# Nanobody substitutions against a DUF1433 protein

The target is a DUF1433 domain-containing protein from Paenibacillus.

Target sequence: MKESEKQTYFKEAEAEAVTYLKNKYELDVVITNKELLPEMALDSIAMEGHVVEHEEQEFTISYDYEDKKIRNFGMSPAIKEAIIAKGYDPFNK

Starting nanobody, numbered sequentially along its chain: EVQLLESGGGEVQPGGSLRLSCAASGSTEFVLFQSWYRQAPGKQREWVSTIYNIDDTIYAESVKGRFTISRDNAKNTLYLQMSSLRAEDTAVYYCARFIFGPGKGGRIQTYWGQGTLVTVKP

The predicted pose of the binder on its target:
């Protein structure tokens, strides 16, 4: 992958992650790191971040740039508790 | 840190079935993907199937309809149910776990099992 393509996919991935978490859990988030999966036939960008003004509410999220889908959402205990407190079910969904 | 151990391999006749297990020990936080790969003698390792936390499962075209990936989070174990096995499925099967997130060094960490041999008799 060319460096310019990678940066385009990184911007796309961040925008999709932010939108996804806002729509699904009403969370405003900051993406703090992005990483392209290095191999494996998996076309994904892994991202980490936290809820705005709640740095302990940490998460990981990934975006498949071929299928244009969010694929994973990993939660620290603090963000999991926050999602539950909002009335959402963060497990298996 | 994370250790993965595959089991369930063996010899089977064409058309037979096996269930592979991959038991994990260690931290379960921030797992991105859990996957099965396989490597036949003299060939490169090839992807077989992946299970996601948000979305469902995906499969290599060569195994669709015959293999099913699943997991049991309480047992920290990944499974591959293989059916309608063919000679070309003969390989060492590896599970893999991909980890990325806060406190994980800012890079994707990949863990592999040591493999379990599946032999489908000619």
């Amino acid at each position: 992958m060319k460096e310019s393509e990678k940066q385009t996919y990184f911007k796309e991935a961040e925008a999709e992650a932010v939108t996804y978490l806002k729509n699904k859990y009403e969370l405003d988030v900051v993406i703090t790191n992005k990483e392209l999966l290095p191999e494996m036939a998996l076309d994904s960008i892994a991202m980490e971040g936290h809820v705005v003004e709640h740095e302990e509410q940490e998460f990981t999220i990934s975006y498949d740039y071929e299928d244009k889908k969010i694929r994973n959402f990993g939660m620290s205990p603090a963000i999991k508790e926050a999602i539950i407190a909002k009335g959402y079910d963060p497990f298996n969904k | 840190e994370v250790q993965l151990l595959e089991s369930g391999g063996g010899e089977v006749q064409p058309g037979g079935s096996l269930r592979l297990s991959c038991a994990a020990s260690g931290s379960t936080e921030f797992v991105l993907f859990q996957s099965w790969y396989r490597q036949a003698p003299g060939k490169q390792r090839e992807w077989v199937s992946t299970i996601y936390n948000i979305d469902d499962t995906i499969y290599a075209e060569s195994v669709k309809g015959r293999f099913t990936i699943s997991r049991d989070n309480a047992k920290n174990t990944l499974y591959l149910q293989m059916s309608s096995l063919r000679a070309e499925d003969t390989a060492v099967y590896y599970c893999a776990r991909f980890i990325f997130g806060p406190g994980k060094g800012g890079r994707i960490q990949t863990y592999w099992g040591q493999g379990t041999l599946v032999t489908v008799k000619p």

Every structure and outcome described here is computed rather than measured.

## Proline 102 to leucine, glycine 106 to glutamate

Q: What do two larger side chains do in the binder's CDR3 loop?

A: The candidate scores below the starting design, which remains the current lead. Leu102 keeps proline's contacts with target Glu48 and Glu58 and adds Thr60. Glu106 loses glycine's backbone hydrogen bond to target Asn33 and finds no lasting partner.

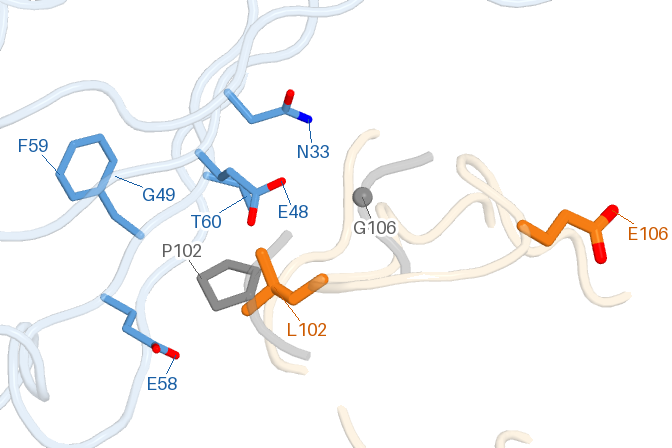
Proline 102 to leucine and glycine 106 to glutamate, with old side chains gray, new ones orange, and target residues including Asn33, Glu48 and Glu58 blue. Throughout, dashed lines are the polar contacts of just the one model drawn; the discussion ignores those that don't recur across predictions.

## Tyrosine 52 to histidine, proline 102 to phenylalanine

Q: How does a smaller CDR2 ring combine with a new aromatic in CDR3?

A: The pair scores about level with the current lead and is not kept. His52 retains tyrosine's contact with target Arg71 and adds Asn72. Phe102 leaves target Glu48 but reaches Phe59, Thr60, Met75 and Ser76. Losses elsewhere, including binder Leu32's backbone hydrogen bond to target Asn72, may offset these gains.

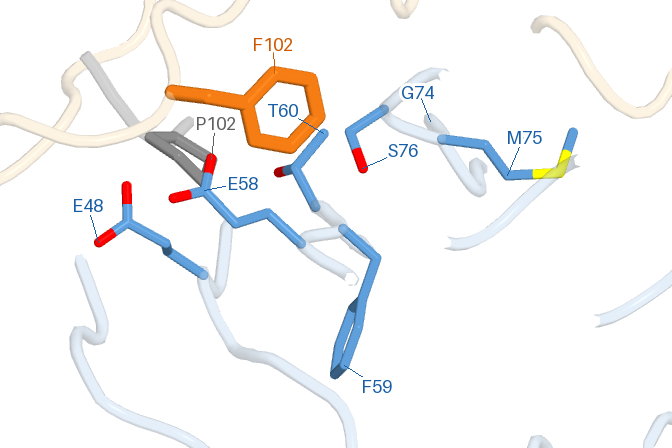
Proline 102 to phenylalanine, with target Glu58, Phe59, Thr60 and Met75.

## Glycine 101 to arginine, proline 102 to histidine

Q: What happens when CDR3's glycine-proline pair becomes large and polar?

A: This change is computed to be unfavorable. Originally, Gly101 grazes target Glu48 and Thr60, while Pro102 rests against Glu48 and Glu58. The candidate cannot be placed reliably on the target, so new contacts offer no explanation.

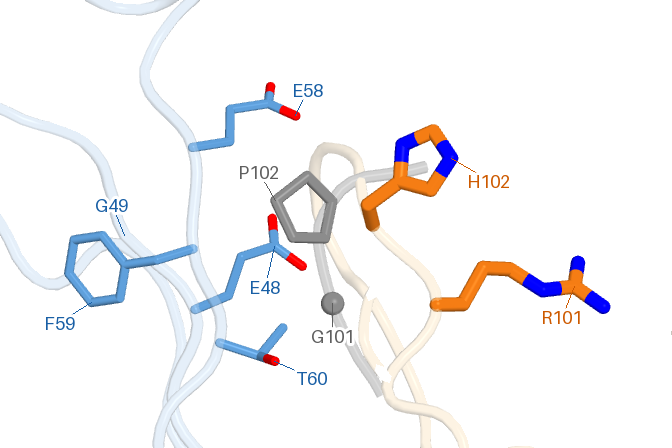
Glycine 101 to arginine and proline 102 to histidine, with target Glu48, Glu58 and Thr60.

## Aspartate 55 to glycine, glycine 101 to aspartate

Q: What if CDR2 loses a negative charge and CDR3 gains one?

A: The result scores below the current lead. Binder position 55 has no stable target contact in either form. Asp101 still brushes target Thr60 but no longer Glu48. An acid near that glutamate may be costly, though neither substitution is tested alone.

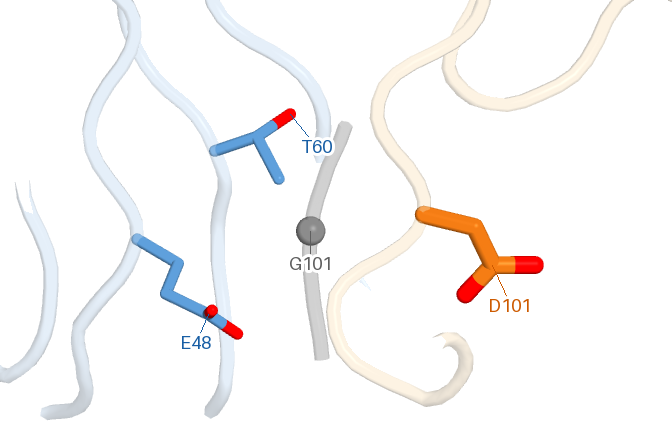
Glycine 101 to aspartate, with target Glu48 and Thr60.

## Proline 102 to phenylalanine

Q: How does this CDR3 substitution fare by itself?

A: Alone, it is computed to be unfavorable. The ring keeps target Glu58 and trades Glu48 for Phe59, Thr60, Gly74, Met75 and Ser76. Meanwhile, binder Phe30, Leu32 and Phe100 lose target Phe59, Ala46 and Asn33, respectively. The wider reach may come at the expense of neighboring contacts.

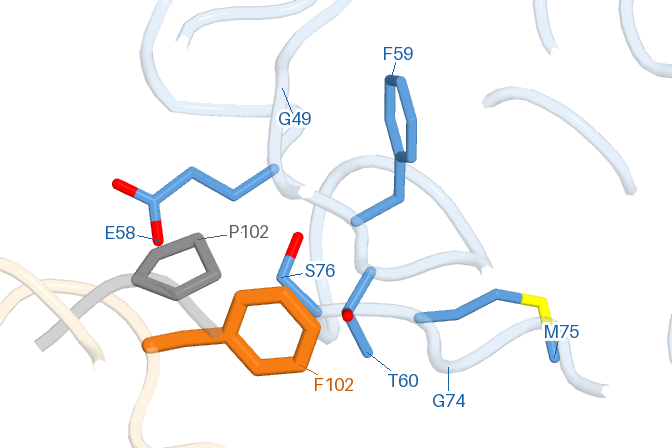
Proline 102 to phenylalanine, with target Phe59, Gly74, Met75 and Ser76.

## Proline 102 to arginine, glycine 106 to asparagine

Q: What do a positive charge and an amide do in CDR3?

A: They score below the current lead. Pro102 originally touches target Glu48 and Glu58, and Gly106 hydrogen-bonds to target Asn33. Arginine could in principle pair with those glutamates, but no dependable bound arrangement emerges, leaving the cause open.

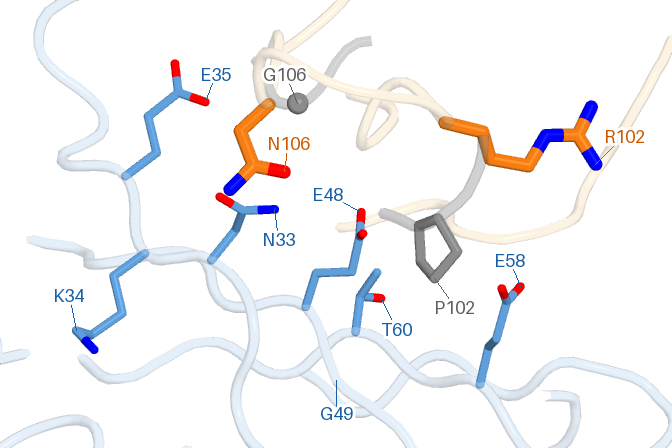
Proline 102 to arginine and glycine 106 to asparagine, with target Asn33, Glu48 and Glu58.

## Phenylalanine 30 to isoleucine, phenylalanine 100 to tyrosine

Q: What follows from removing a CDR1 ring and adding a CDR3 hydroxyl?

A: The combination is computed to be unfavorable. Where Phe30 covers target Phe59, Gly74, Met75 and Ser76, Ile30 reaches only Gly74. Tyr100 gains hydrogen bonds to target Asn33 and Glu48 but loses the backbone bond to Thr60. The new polar contacts may not repay these losses.

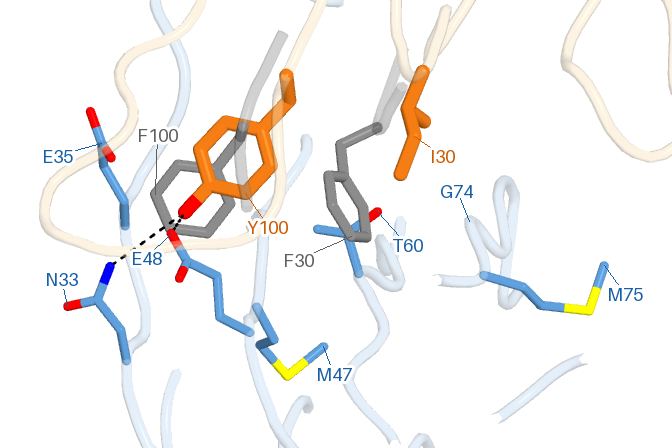
Phenylalanine 30 to isoleucine and phenylalanine 100 to tyrosine, with target Asn33, Glu48, Gly74 and Met75.

## Phenylalanine 100 to serine, proline 102 to asparagine

Q: How do small polar residues fare at these CDR3 positions?

A: This candidate scores below the current lead. Phe100 originally spans target Asn33, Glu35, Ala46, Met47 and Glu48, with Pro102 against Glu48 and Glu58. Serine is unlikely to cover that surface, but the new complex is too uncertain to confirm this explanation.

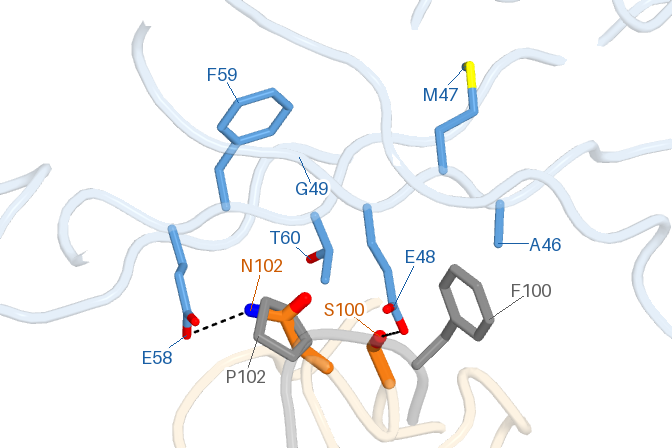
Phenylalanine 100 to serine and proline 102 to asparagine, with target Ala46, Glu48 and Glu58.

## Serine 35 to methionine

Q: What does a longer, nonpolar side chain do at the end of CDR1?

A: It scores above the starting design and becomes the current lead. Ser35 only skims target Leu42, whereas Met35 lies against target Met40. Binder Phe98 and Thr110 also gain contacts with target Pro38 and Met40, respectively. Methionine plausibly fills out this hydrophobic patch, outweighing some lost packing elsewhere.

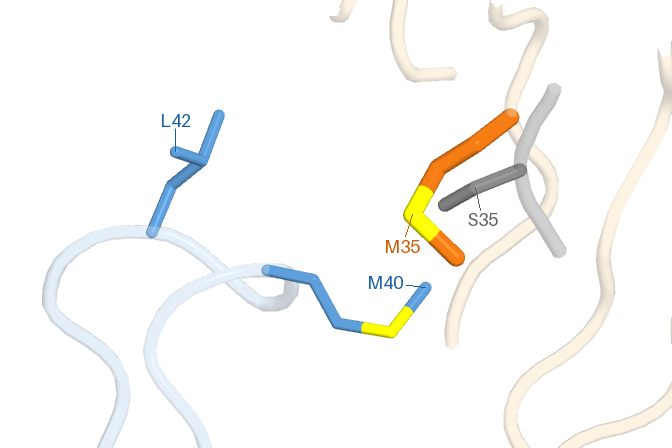
Serine 35 to methionine, with target Met40 and Leu42.

## Isoleucine 108 to phenylalanine

Q: What changes when a ring replaces this branched CDR3 residue?

A: The substitution is computed to be roughly neutral, and Ile108 stays. Phe108 keeps target Leu37 and adds Pro38, but binder Phe98 loses Pro38, and binder Met35 and Tyr37 lose target Met40. Packing seems to be merely redistributed.

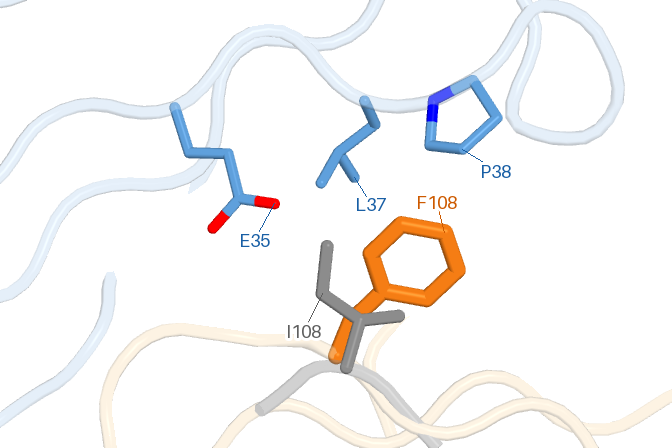
Isoleucine 108 to phenylalanine, with target Glu35, Leu37 and Pro38.

## Aspartate 56 to leucine

Q: How does a nonpolar residue compare with this CDR2 acid?

A: Leucine scores below the current lead. Asp56 forms a salt bridge with target Arg71, while Leu56 can only lean against it. Binder Asn53 also loses its hydrogen bond to the target's Phe73 backbone. This basic patch probably prefers an acidic partner.

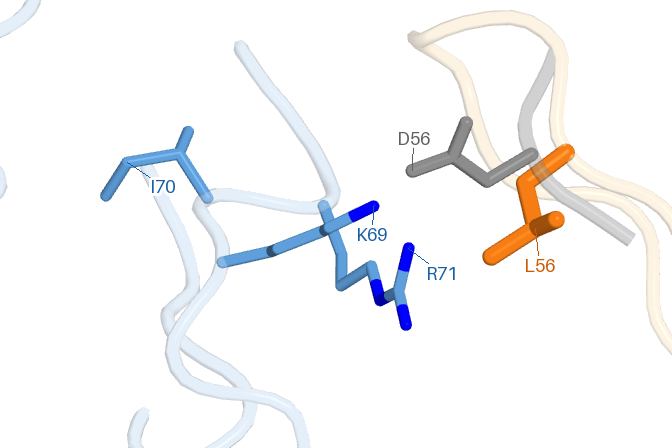
Aspartate 56 to leucine, with target Lys69, Ile70 and Arg71.

## Proline 102 to isoleucine, glycine 103 to histidine

Q: What is the effect of replacing these CDR3 neighbors?

A: It is computed to be unfavorable. Ile102 keeps target Glu58 and Thr60 but loses Phe59, which proline touches in the current lead. His103 gives up glycine's backbone hydrogen bonds to target Glu48 and Glu58. Proline and glycine may support a turn that positions those bonds.

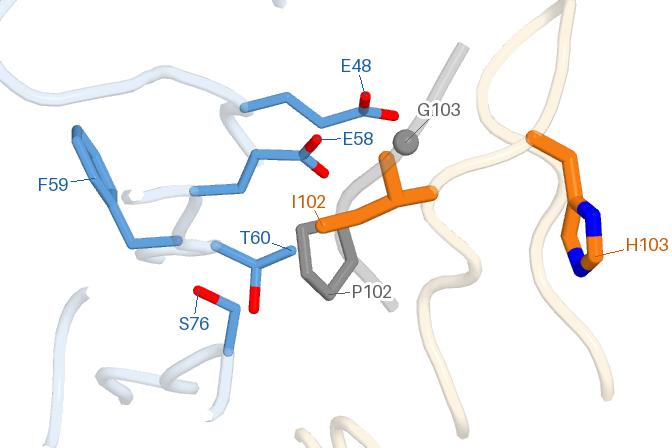
Proline 102 to isoleucine and glycine 103 to histidine, with target Glu48, Glu58 and Phe59.

## Tyrosine 52 to alanine, aspartate 56 to glutamate

Q: What if CDR2 sheds a ring and lengthens an acid?

A: The candidate scores below the current lead. Ala52 keeps target Arg71 but loses Asn72, while Glu56 forms a salt bridge with target Lys69 as well as Arg71. Binder Met35 also loses target Met40. Reduced packing may outweigh the extra charge pair.

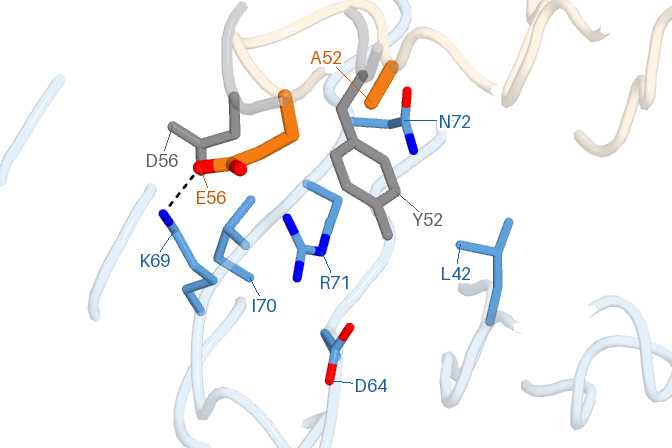
Tyrosine 52 to alanine and aspartate 56 to glutamate, with target Lys69, Arg71 and Asn72.

## Phenylalanine 98 to leucine, threonine 110 to tyrosine

Q: What happens when one end of CDR3 loses a ring and the other gains one?

A: This pair scores far above the current lead and is carried forward with Met35. Phe98 contacts target Pro38, Met40 and Ala41, whereas Leu98 just grazes Ala41. Tyr110 keeps threonine's contact with target Met40 and adds Pro38. A ring may fit this nonpolar patch better from position 110, but neither substitution can be credited separately.

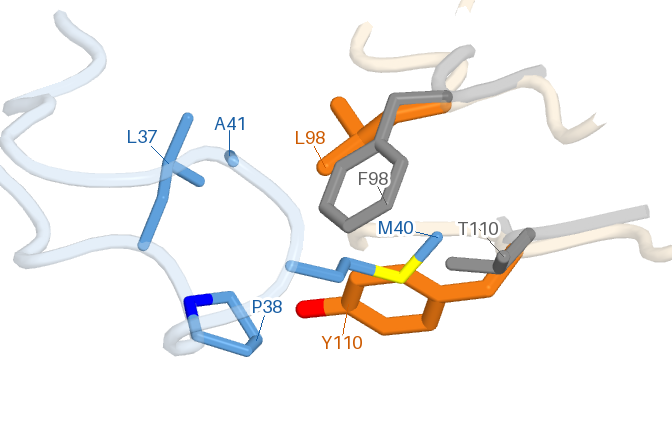
Phenylalanine 98 to leucine and threonine 110 to tyrosine, with target Pro38, Met40 and Ala41.

## Asparagine 53 to serine

Q: What does a shorter polar side chain do here in CDR2?

A: It is computed to be strongly unfavorable. Local contacts do not explain this, since both residues touch target Asn72 and hydrogen-bond to it and to the Phe73 backbone. The cost may lie in CDR3, where Phe100 loses its backbone bond to target Thr60 and Pro102 leaves target Glu58 and Phe59.

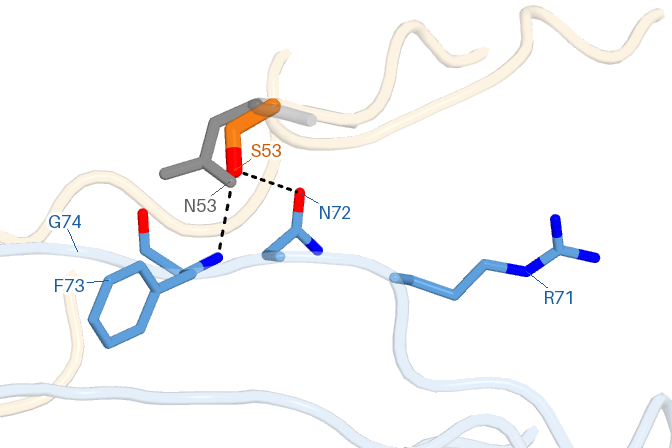
Asparagine 53 to serine, with target Asn72 and Phe73.

## Isoleucine 54 to leucine, proline 102 to phenylalanine

Q: How does altered branching in CDR2 combine with the CDR3 ring?

A: Together they are computed to be favorable, and both join the current lead. Leu54 keeps target Arg71 and Asn72, adds Ile70 and Phe73, and forms a backbone-to-backbone hydrogen bond with Arg71. Phe102 extends proline's coverage of target Glu58, Phe59 and Thr60 to Gly74, Met75 and Ser76. Since Phe102 alone scores below the starting design, the gain may depend on Leu54 or the substitutions already kept.

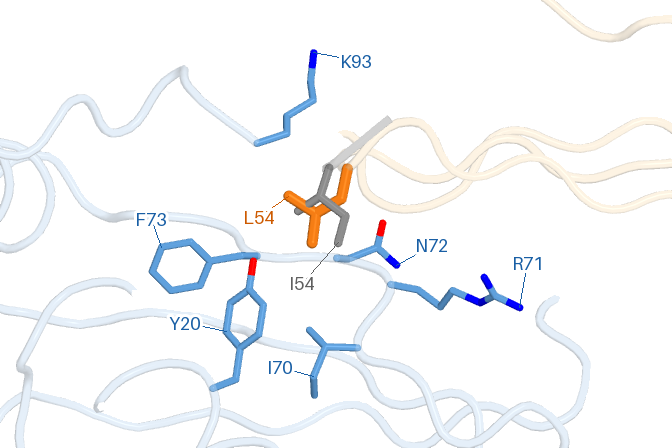
Isoleucine 54 to leucine, with target Ile70, Arg71, Asn72 and Phe73.

## Asparagine 53 to serine, alongside Leu54 and Phe102

Q: How does this CDR2 substitution fare in its new surroundings?

A: Now it scores about even with the current lead, and Asn53 stays. Ser53 preserves asparagine's contacts and adds a hydrogen bond to target Asn72. The earlier CDR3 losses do not recur, suggesting that serine's effect depends on the rest of the interface.

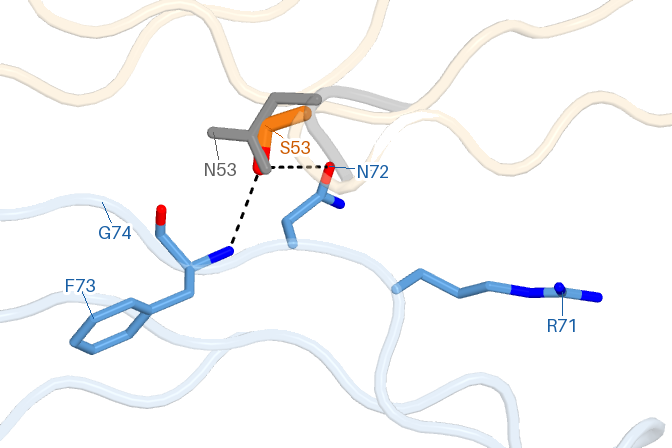
Asparagine 53 to serine, with target Arg71, Asn72, Phe73 and Gly74.

## Leucine 54 to tyrosine, phenylalanine 100 to methionine

Q: What if CDR2 gains a ring while CDR3 loses one?

A: The candidate scores far below the current lead. Tyr54 abandons the target stretch from Ile70 to Phe73, including the backbone bond with Arg71, and contacts Lys93 instead. Met100 keeps phenylalanine's contacts with target Glu48 and Thr60. Position 54 looks the likelier cause, although it is not isolated.

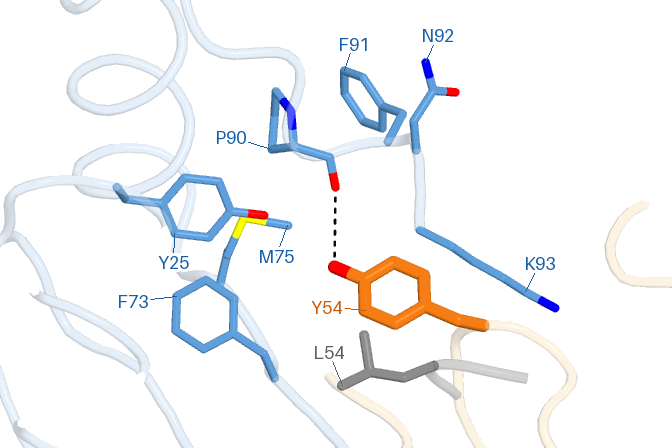
Leucine 54 to tyrosine, with target Phe73, Met75 and Lys93.

## The resulting design and what the predictions favor

The best design scores far above the start. It carries serine 35 to methionine, isoleucine 54 to leucine, phenylalanine 98 to leucine, proline 102 to phenylalanine and threonine 110 to tyrosine, and its interface is predicted with confidence.

Final sequence: EVQLLESGGGEVQPGGSLRLSCAASGSTEFVLFQMWYRQAPGKQREWVSTIYNLDDTIYAESVKGRFTISRDNAKNTLYLQMSSLRAEDTAVYYCARLIFGFGKGGRIQYYWGQGTLVTVKP

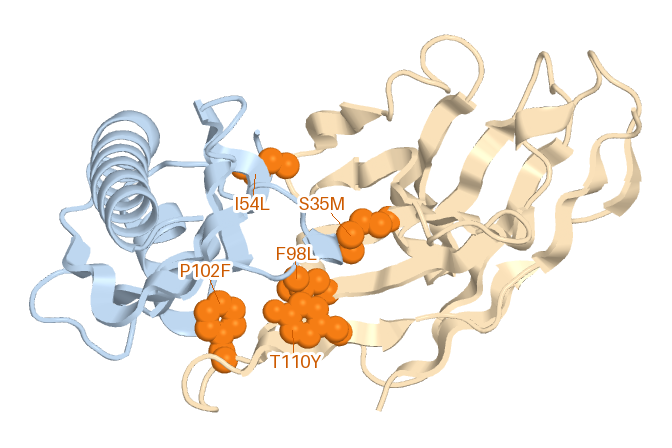
The final complex, with the target pale blue, the binder pale orange and substituted side chains as orange spheres.

Around target Pro38 and Met40, the predictions favor hydrophobic and aromatic packing: binder Met35, Tyr110 paired with Leu98, and framework Tyr37 and Trp112. Along target Lys69 to Phe73, they favor a CDR2 with a ring at 52, asparagine at 53, leucine at 54 and an acid at 56. Binder phenylalanines 30, 100 and 102 cover the target surface around Glu48, Thr60 and Met75, although Phe102 is favored only alongside the other retained substitutions.

The predictions discourage removing the binder's charge at 56, and combinations that replace glycines 101, 103 or 106, put polar residues at 102, replace Phe100 or put tyrosine at 54. They also caution against gaining contacts in one loop at the cost of packing and backbone hydrogen bonds in another.